# Antibody Fv design against a Desulfobacter DUF2442 domain protein

The surface covered on this DUF2442 domain-containing protein from Desulfobacter comprised an acidic strand, a helix bearing further acidic side chains, a cluster of hydrophobic residues and neighboring loops. Every structure and binding outcome here was predicted by computation, and none was measured.

Target sequence: MCANAITAKNRTSFVEPPITPCMPWRIQQLKVLPDYRLFVRFLDGVEGYVNMKQFLFSDRAGIFAKLRDLETFSRATLVYGAVTWPEELDLAPDAMYEQIKASGQWNLDG

Starting Fv: VH: QVQLVQSGAEVRKPGASVKVSCKASGDTFTQYSISWVRQAPGQGLEWMGSIFPSIGKPAYAQKFQGRVTITADESTSTAYMELSSLRSEDTAIYYCARRSDILYHFDSWGKGTLVTVSS VL: DIQMTQSPSTLSASIGDRVTITCRASEGIYYRLAWYQQKPGKAPKLLIYKAKRLESGAPSRFSGSGSGTDFTLTISSLQPDDFATYYCQQNQNIPLTFGGGTKLEIK

Structure prediction before any mutation:
Amino acid sequence: MCANAITAKNRTSFVEPPITPCMPWRIQQLKVLPDYRLFVRFLDGVEGYVNMKQFLFSDRAGIFAKLRDLETFSRATLVYGAVTWPEELDLAPDAMYEQIKASGQWNLDG
Amino acid sequence: QVQLVQSGAEVRKPGASVKVSCKASGDTFTQYSISWVRQAPGQGLEWMGSIFPSIGKPAYAQKFQGRVTITADESTSTAYMELSSLRSEDTAIYYCARRSDILYHFDSWGKGTLVTVSS
Amino acid sequence: DIQMTQSPSTLSASIGDRVTITCRASEGIYYRLAWYQQKPGKAPKLLIYKAKRLESGAPSRFSGSGSGTDFTLTISSLQPDDFATYYCQQNQNIPLTFGGGTKLEIK
């Protein structure tokens, strides 16, 4: 059953409101790993890896090309349960969830 | 660039089913989903569901659960949407749209398939 | 479900005007919002993604702003090609939902 939770929006470093229970792809835990990789664990316990190197160094990186800088890449955080970098760069958490659930990883090809 | 080519207009009676196809061409991406969005005459846009072709797993809006079946044939780069138990309210243009898995918005749309349900 | 409320539903403006269309989400969606343009008889076309980023090939007179629940699409100087219906769309949760649309008419 999907429960309706009230989520307050915060624009600063204020404490995030409790998770929204309706969507399993809200990420609970994020770790930045070497070589343009992430570990993520979702609220329902699904967990795995995101491999971004091929995408970031492809011609298709677009606005994500700035993440080729490892310091910038390492600044990944969670905002509303999605992986987010400075300047509002984020990855679609539903696509991430489904890929990881199916195979344990999401390989971004570019 | 990707082009989404949809099958032609359909006319059906209430209670029947319709199946619309959407063929993606002109690109080699493997990291996308295909969504179906409909628009009744003079009305707004309504998301029906989606599929990740590489996984073959559909997701549906609850309103359509039980009546819609979304499938994909990765070998032909074609997605399908079948809507059953048709009613006059299902008369609409049915669009397929590609969603970027990375940016999660609809960056390519088919031209639409008109489905008319009339007695 | 996240409800998207667009206003106004219809807007009349003259060529050269600055036009503003608003969109409100029923709950916070951060910047996970897109704007689409739809001309009569045509499929929607992406203009803006992530609330403020201009899609490649979209005219620079279009801009987006806002985050959280309140969002704005702006056309800095209206051109004849801009008369169309505009839709916002949230990408935070399924079902993905669209605003009701704003029909922009040229005076």

Numbering is sequential along each chain. Binder residues carry a VH or VL label, and unlabeled residues belong to the target. Each mutant was made from, and compared with, the best design so far.

1. VH Arg99Trp with VL Tyr30Phe/Lys50Tyr made predicted binding far weaker. No reliable pose emerged. VH Arg99 in CDR-H3 had formed a salt bridge with Asp94, and VL Lys50 in CDR-L2 another with Asp90, while VL Tyr30 had rested on Val79 and Tyr80. Removing two positive charges opposite an acidic surface was a plausible cause.

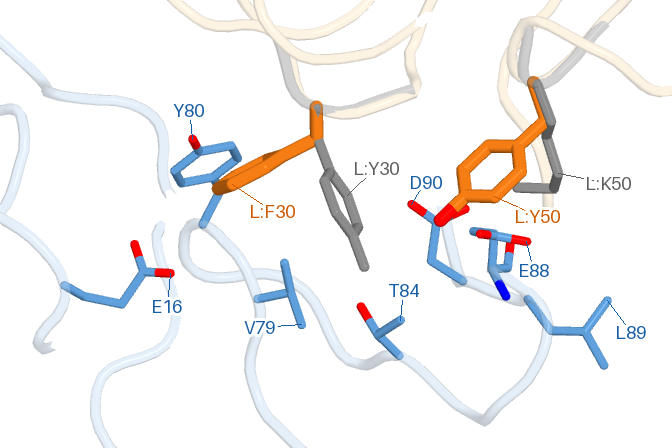
VL Tyr30Phe/Lys50Tyr laid onto the earlier pose near Val79, Tyr80 and Asp90, with old side chains gray, new ones orange and target residues blue. Only one of the repeated predictions is pictured each time, with dashes for its possible hydrogen bonds; the description keeps to bonds found in a majority of the models.

2. VH Phe52Val with VL Ile29Val/Arg32Tyr gave a large predicted loss, and the complex could not be modelled confidently. VH Phe52 had covered Ala95 and Glu98 on the helix, and VL Arg32 in CDR-L1 had bonded to Asp90 and the Val79 backbone. Valine offers less surface and tyrosine no charge, so either could have mattered. VL Ile29 had only grazed Tyr80.

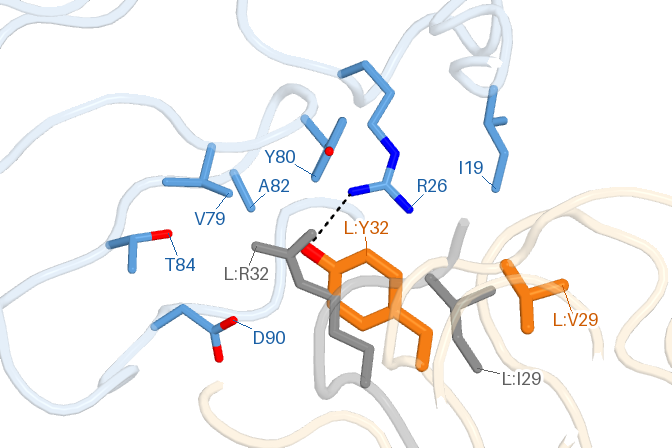
VL Ile29Val/Arg32Tyr near Val79, Tyr80 and Asp90.

3. VH Lys57Tyr was inferior by the score. The tyrosine still lay against Glu98 in place of this CDR-H2 lysine, but lacked its salt bridge. Elsewhere, VH Tyr104 gained contact with Pro93 but lost its hydrogen bond to Asp90, and VH Ile55 left Gln99. Removing the like charge near Lys101 apparently did not compensate.

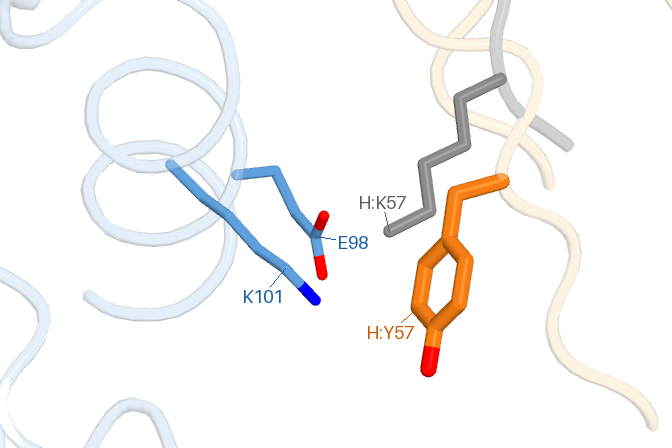
VH Lys57Tyr beside Glu98 and Lys101.

4. With VH Arg99Leu and VL Tyr30Ile/Arg32Lys, predicted binding was much weaker. The mutant had no dependable pose. Leucine could not pair with Asp94, and lysine, although positive, has fewer hydrogen-bond donors than the VL arginine that had spanned Val79 and Asp90. These effects could not be separated from removal of the VL Tyr30 ring.

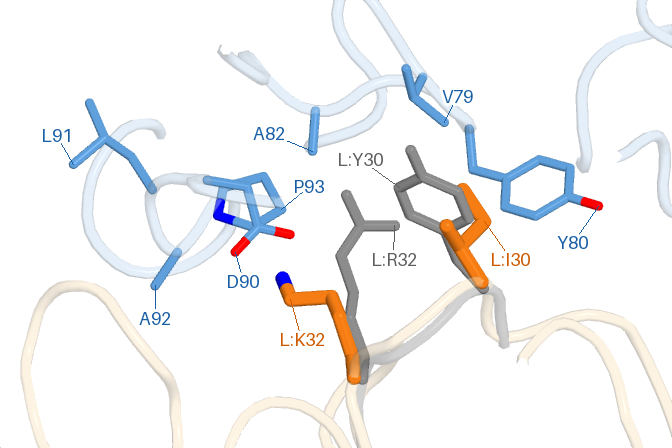
VL Tyr30Ile/Arg32Lys laid onto the earlier pose near Val79, Tyr80 and Asp90.

5. VH Ile55Thr/Asp101Asn/Tyr104Phe produced a predicted gain and became the best design so far. VH Phe104 gave up the hydrogen bond to Asp90 but extended its packing along Asp90, Leu91 and Ala92 to Pro93. VH Asn101 stayed on Ala95 while shedding a negative charge, which may have suited the acidic surroundings. VH Thr55 kept Glu98 but released Gln99 and Ala102. VL Lys50 and VL Gln92 gained hydrogen bonds to the backbones of Glu88 and Tyr80, respectively, and VH Lys57 lost its salt bridge. No single replacement could be credited.

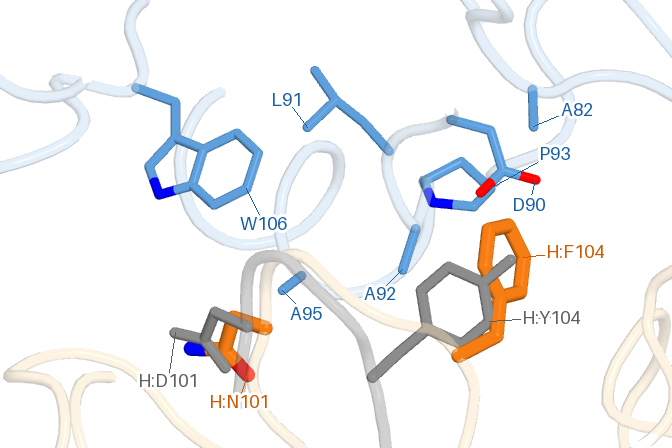
VH Asp101Asn/Tyr104Phe near Asp90, Ala92, Pro93 and Ala95.

6. VH Phe104Tyr with VL Arg32Tyr/Arg53Lys weakened predicted binding. VL Tyr32 made a hydrogen bond to Asp90, where arginine had supplied a salt bridge plus bonds to Thr84 and the Val79 backbone. VH Tyr104 no longer packed against Asp90 or Leu91, and VL Gln92 traded Tyr80 for Arg26. VL Lys53 preserved the bond to the Glu87 backbone, so the thinner network around Asp90 seemed the likelier cause.

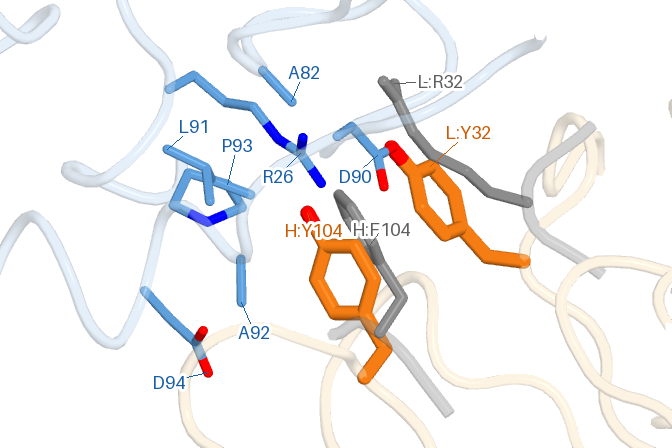
VH Phe104Tyr and VL Arg32Tyr around Asp90, Ala92 and Pro93.

7. VH Thr30Arg with VL Arg32Phe/Ile94Glu was far inferior by the score, and no convincing complex was obtained. Phenylalanine could make none of the polar side-chain bonds of VL Arg32. In CDR-L3, glutamate put a charge where VL Ile94 had met the nonpolar Met23 and Trp25. Both were plausible liabilities, whereas VH Thr30 had had no consistent contact to lose.

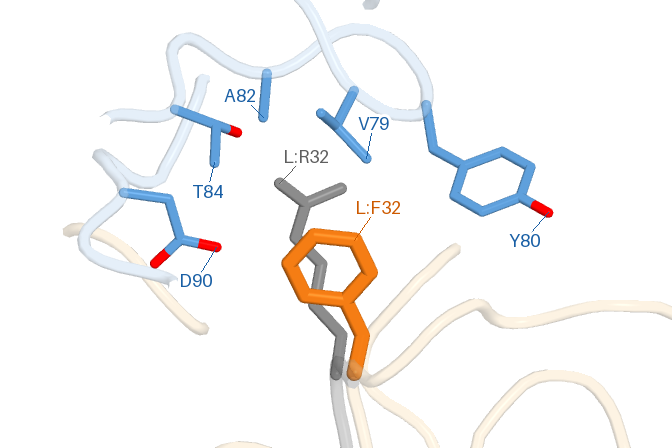
VL Arg32Phe laid onto the earlier pose near Val79, Thr84 and Asp90.

8. VH Pro58Ala left predicted binding essentially unchanged and was not kept. Neither residue at this CDR-H2 position made steady contact with the target, and the loop apparently did not depend on the rigidity of proline.

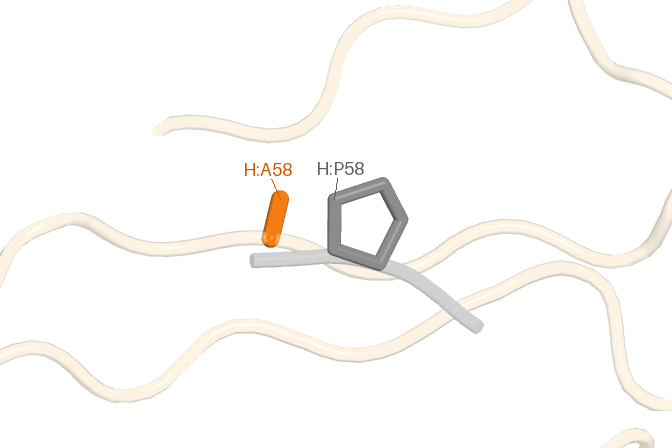
VH Pro58Ala, with no target residue close enough to be drawn.

9. A predicted loss followed from VL Tyr30Gln/Tyr31Lys/Ile94Leu. VL Tyr31 had lain across Glu88 and Asp90 and hydrogen-bonded to both, whereas lysine reached only Glu88, through packing and a salt bridge. VL Gln30 kept Tyr80 but not Val79, and VL Leu94 retained Met23 and Trp25. The backbone bonds made by VL Lys50 and VL Gln92 disappeared. An extra salt bridge seemed a poor substitute for a ring spanning the strand.

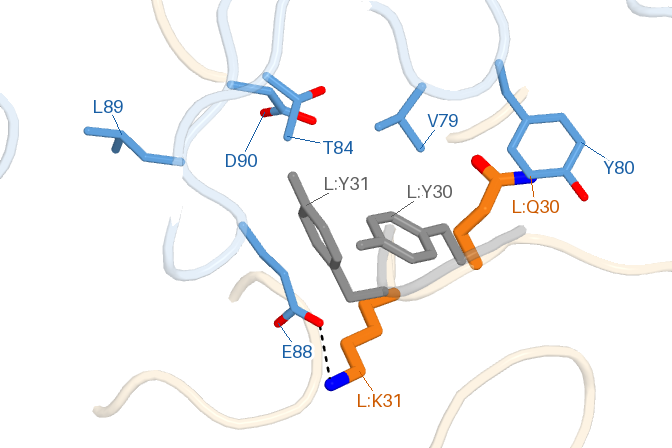
VL Tyr30Gln/Tyr31Lys near Tyr80, Glu88 and Asp90.

10. VH Arg99Lys with VL Tyr30Asn/Tyr49Phe was about level by the score and was not carried forward. VH Lys99 maintained the salt bridge with Asp94, suggesting that charge was what this position needed. VL Asn30 touched Tyr80 without Val79, while VL Arg32 added a bond to the Tyr80 backbone. The framework residue VL Tyr49 had only brushed Ile63, so little was lost there.

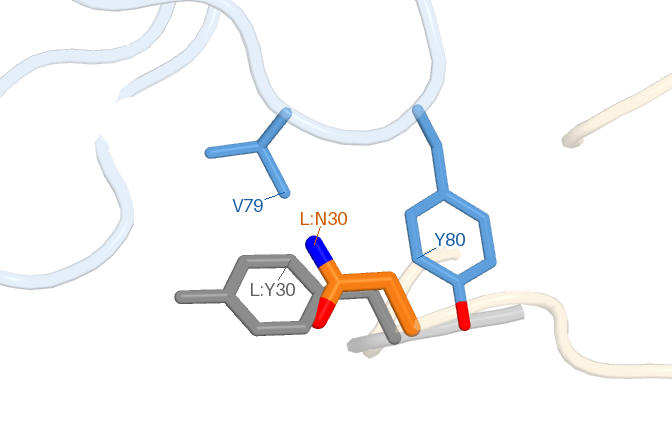
VL Tyr30Asn beside Val79 and Tyr80.

11. Predicted binding was stronger with VH Ile102Phe and VL Tyr30Ala/Ile94Gly, and all three were carried forward. VH Phe102 sat among Phe55, Phe64, Leu91 and Trp106, keeping the backbone hydrogen bond to Ala92 but losing Leu108. A ring may have fitted this aromatic pocket better, although the replacement was not tested alone. VH Phe104 gained Ala82, while VH Leu103 left Phe64. VL Ala30 retained only Tyr80 and VL Gly94 scarcely reached Met23 and Trp25, so bulk appeared dispensable at both positions.

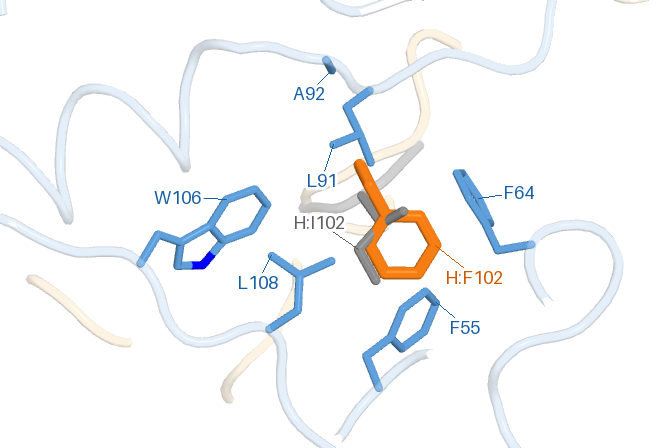
VH Ile102Phe among Phe55, Phe64, Leu91 and Trp106.

12. VH Ser54Pro/Phe102Leu with VL Gly28Phe brought a large predicted loss. Proline removed the hydrogen bond from VH Ser54 to Gln99 and may have strained CDR-H2, where VH Phe52 shifted from Asp94 toward Gln99. VH Leu102 kept the pocket contacts and added Leu108, and VL Phe28 packed against Tyr80. The contacts did not readily explain so large a drop.

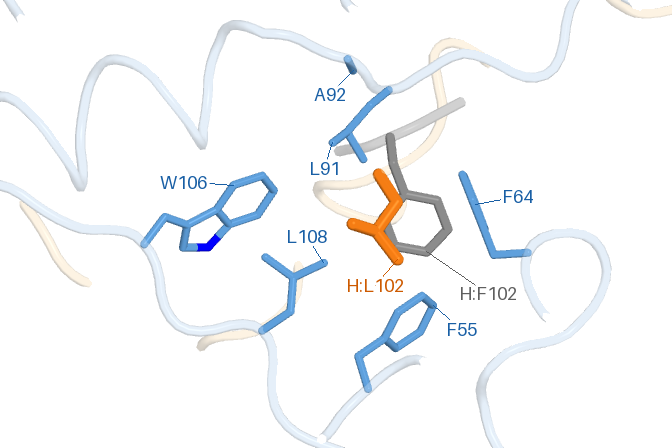
VH Phe102Leu among Phe55, Phe64, Leu91, Trp106 and Leu108.

13. VH Thr55Ile/Lys57His/Pro58Ala made no clear difference to predicted binding and was set aside. VH Ile55 packed against Glu98, which threonine had by then only skimmed. VH His57 hydrogen-bonded to the same glutamate in place of the lysine's packing, and VH Ala58 remained out of contact. This part of CDR-H2 seemed to accept several ways of meeting the helix.

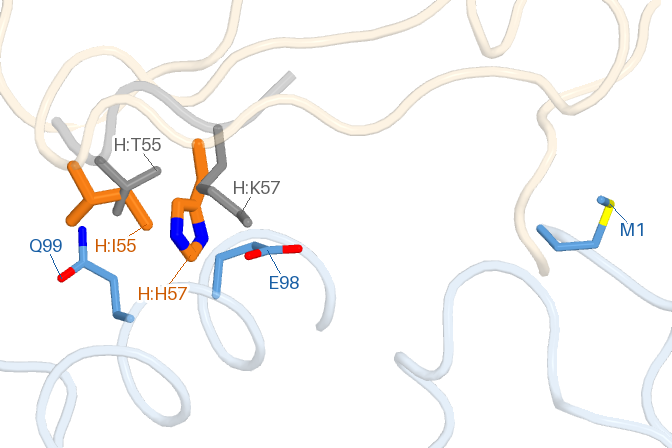
VH Thr55Ile/Lys57His near Glu98 and Gln99.

14. VH Lys57Tyr, made on the newer background, was inferior by the score. Both side chains packed against Glu98, and this time there had been no salt bridge to lose. The contacts therefore left the result unexplained, and suggested that the salt bridge had not been the whole story in mutant 3.

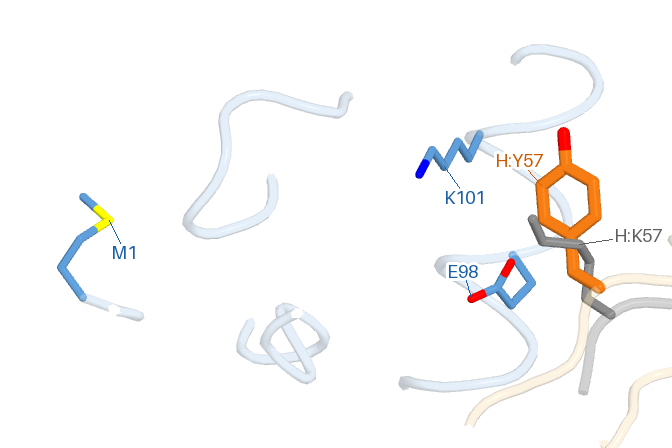
VH Lys57Tyr next to Glu98 and Lys101.

15. For VH Ser54Arg with VL Ile29Ser/Tyr31Arg, predicted binding was weaker. VH Arg54 leaned on Gln99 without the serine's hydrogen bond. VL Arg31, like the earlier lysine, paired with Glu88 and abandoned Asp90. VL Arg53 lost its own salt bridge to Glu88 and VL Lys50 its backbone bond there, perhaps because the cations competed. VH Phe104 also left Ala82, while VL Ser29 stayed peripheral.

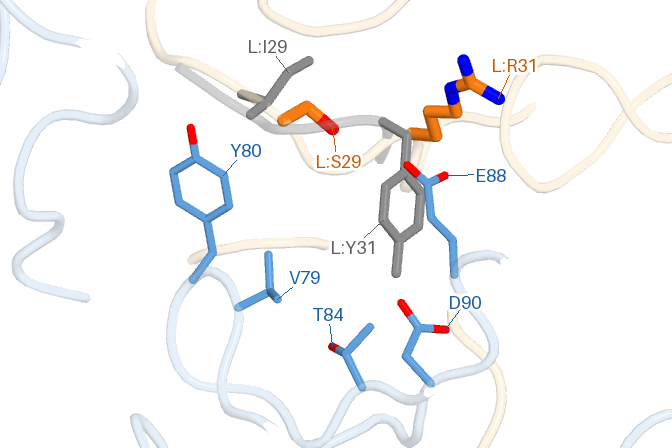
VL Ile29Ser/Tyr31Arg near Tyr80, Glu88 and Asp90.

16. VH Gln31Asn/Arg99Tyr with VL Gly28Tyr resulted in a large predicted loss. Its placement on the target was unreliable, as with the other mutants that had removed the charge of VH Arg99 opposite Asp94. Shortening VH Gln31, which had rested on Asp109, or adding bulk at VL position 28 beside Tyr80 could also have contributed.

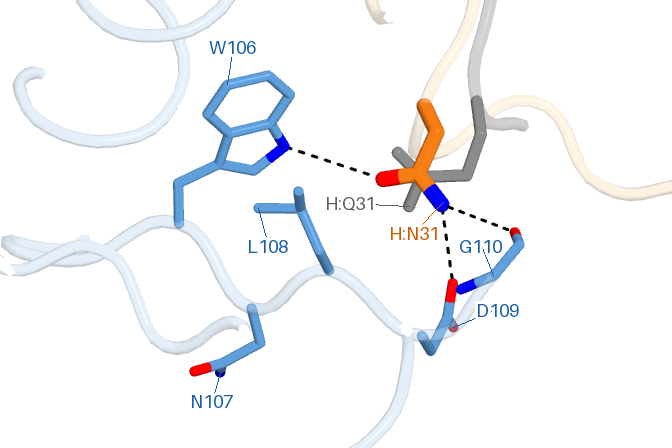
VH Gln31Asn near Trp106, Asn107 and Asp109.

17. VH Gln31His was superior by the score and was kept. In CDR-H1, histidine retained the glutamine's contact with Asp109 and extended it to Gly110, so its flat ring may have supported the target's C-terminal loop better. VH Phe102 also reached Gly110, and VH Trp47 and VH Ala59 gained contact with Met23. As the only replacement, it could be credited with the predicted gain.

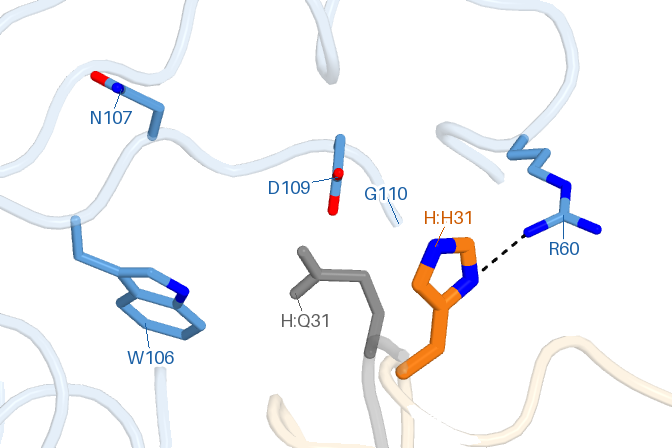
VH Gln31His near Trp106, Asp109 and Gly110.

The best design overall was mutant 17, which carried VH Gln31His/Ile55Thr/Asp101Asn/Ile102Phe/Tyr104Phe and VL Tyr30Ala/Ile94Gly. Its predicted binding was far stronger than that of the starting Fv, although its interface was modelled with only moderate confidence.

Final Fv: VH: QVQLVQSGAEVRKPGASVKVSCKASGDTFTHYSISWVRQAPGQGLEWMGSIFPSTGKPAYAQKFQGRVTITADESTSTAYMELSSLRSEDTAIYYCARRSNFLFHFDSWGKGTLVTVSS VL: DIQMTQSPSTLSASIGDRVTITCRASEGIAYRLAWYQQKPGKAPKLLIYKAKRLESGAPSRFSGSGSGTDFTLTISSLQPDDFATYYCQQNQNGPLTFGGGTKLEIK

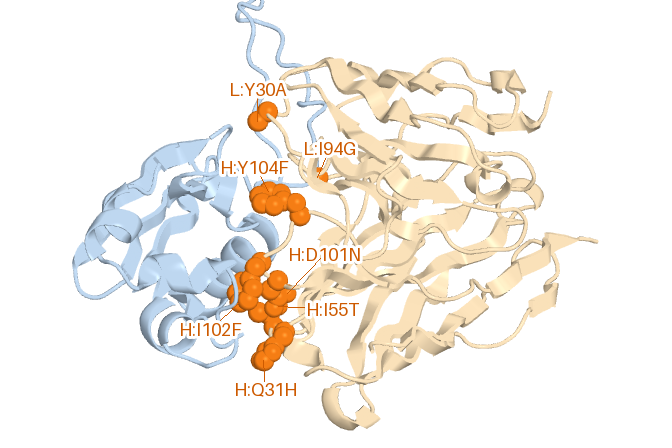
The whole final complex, with the target pale blue, the binder pale orange and side chains that differ from the start as orange spheres.

The predictions favored a nonpolar CDR-H3 tip flanked by positive charges. The tip had VH Phe102 in the pocket formed by Phe55, Phe64, Leu91 and Trp106, and VH Phe104 along Asp90 to Pro93, with neutral VH Asn101 beside them. Asp94 called for arginine or lysine at VH position 99, and Asp90 was served by VL Arg32, VL Lys50 and the ring and hydroxyl of VL Tyr31. Around the edge, the favored residues were VH His31 at the C-terminal loop, VH Phe52 on the helix and VH Ser54 as a small hydrogen-bond partner for Gln99. VL positions 30 and 94 tolerated small side chains.

The predictions argued against tyrosine at VH position 57, an uncharged residue at VH position 99, a cation in place of VL Tyr31, and replacing VL Arg32 or VH Ser54. Only the first was tested alone, so the others remained inferences from combined replacements.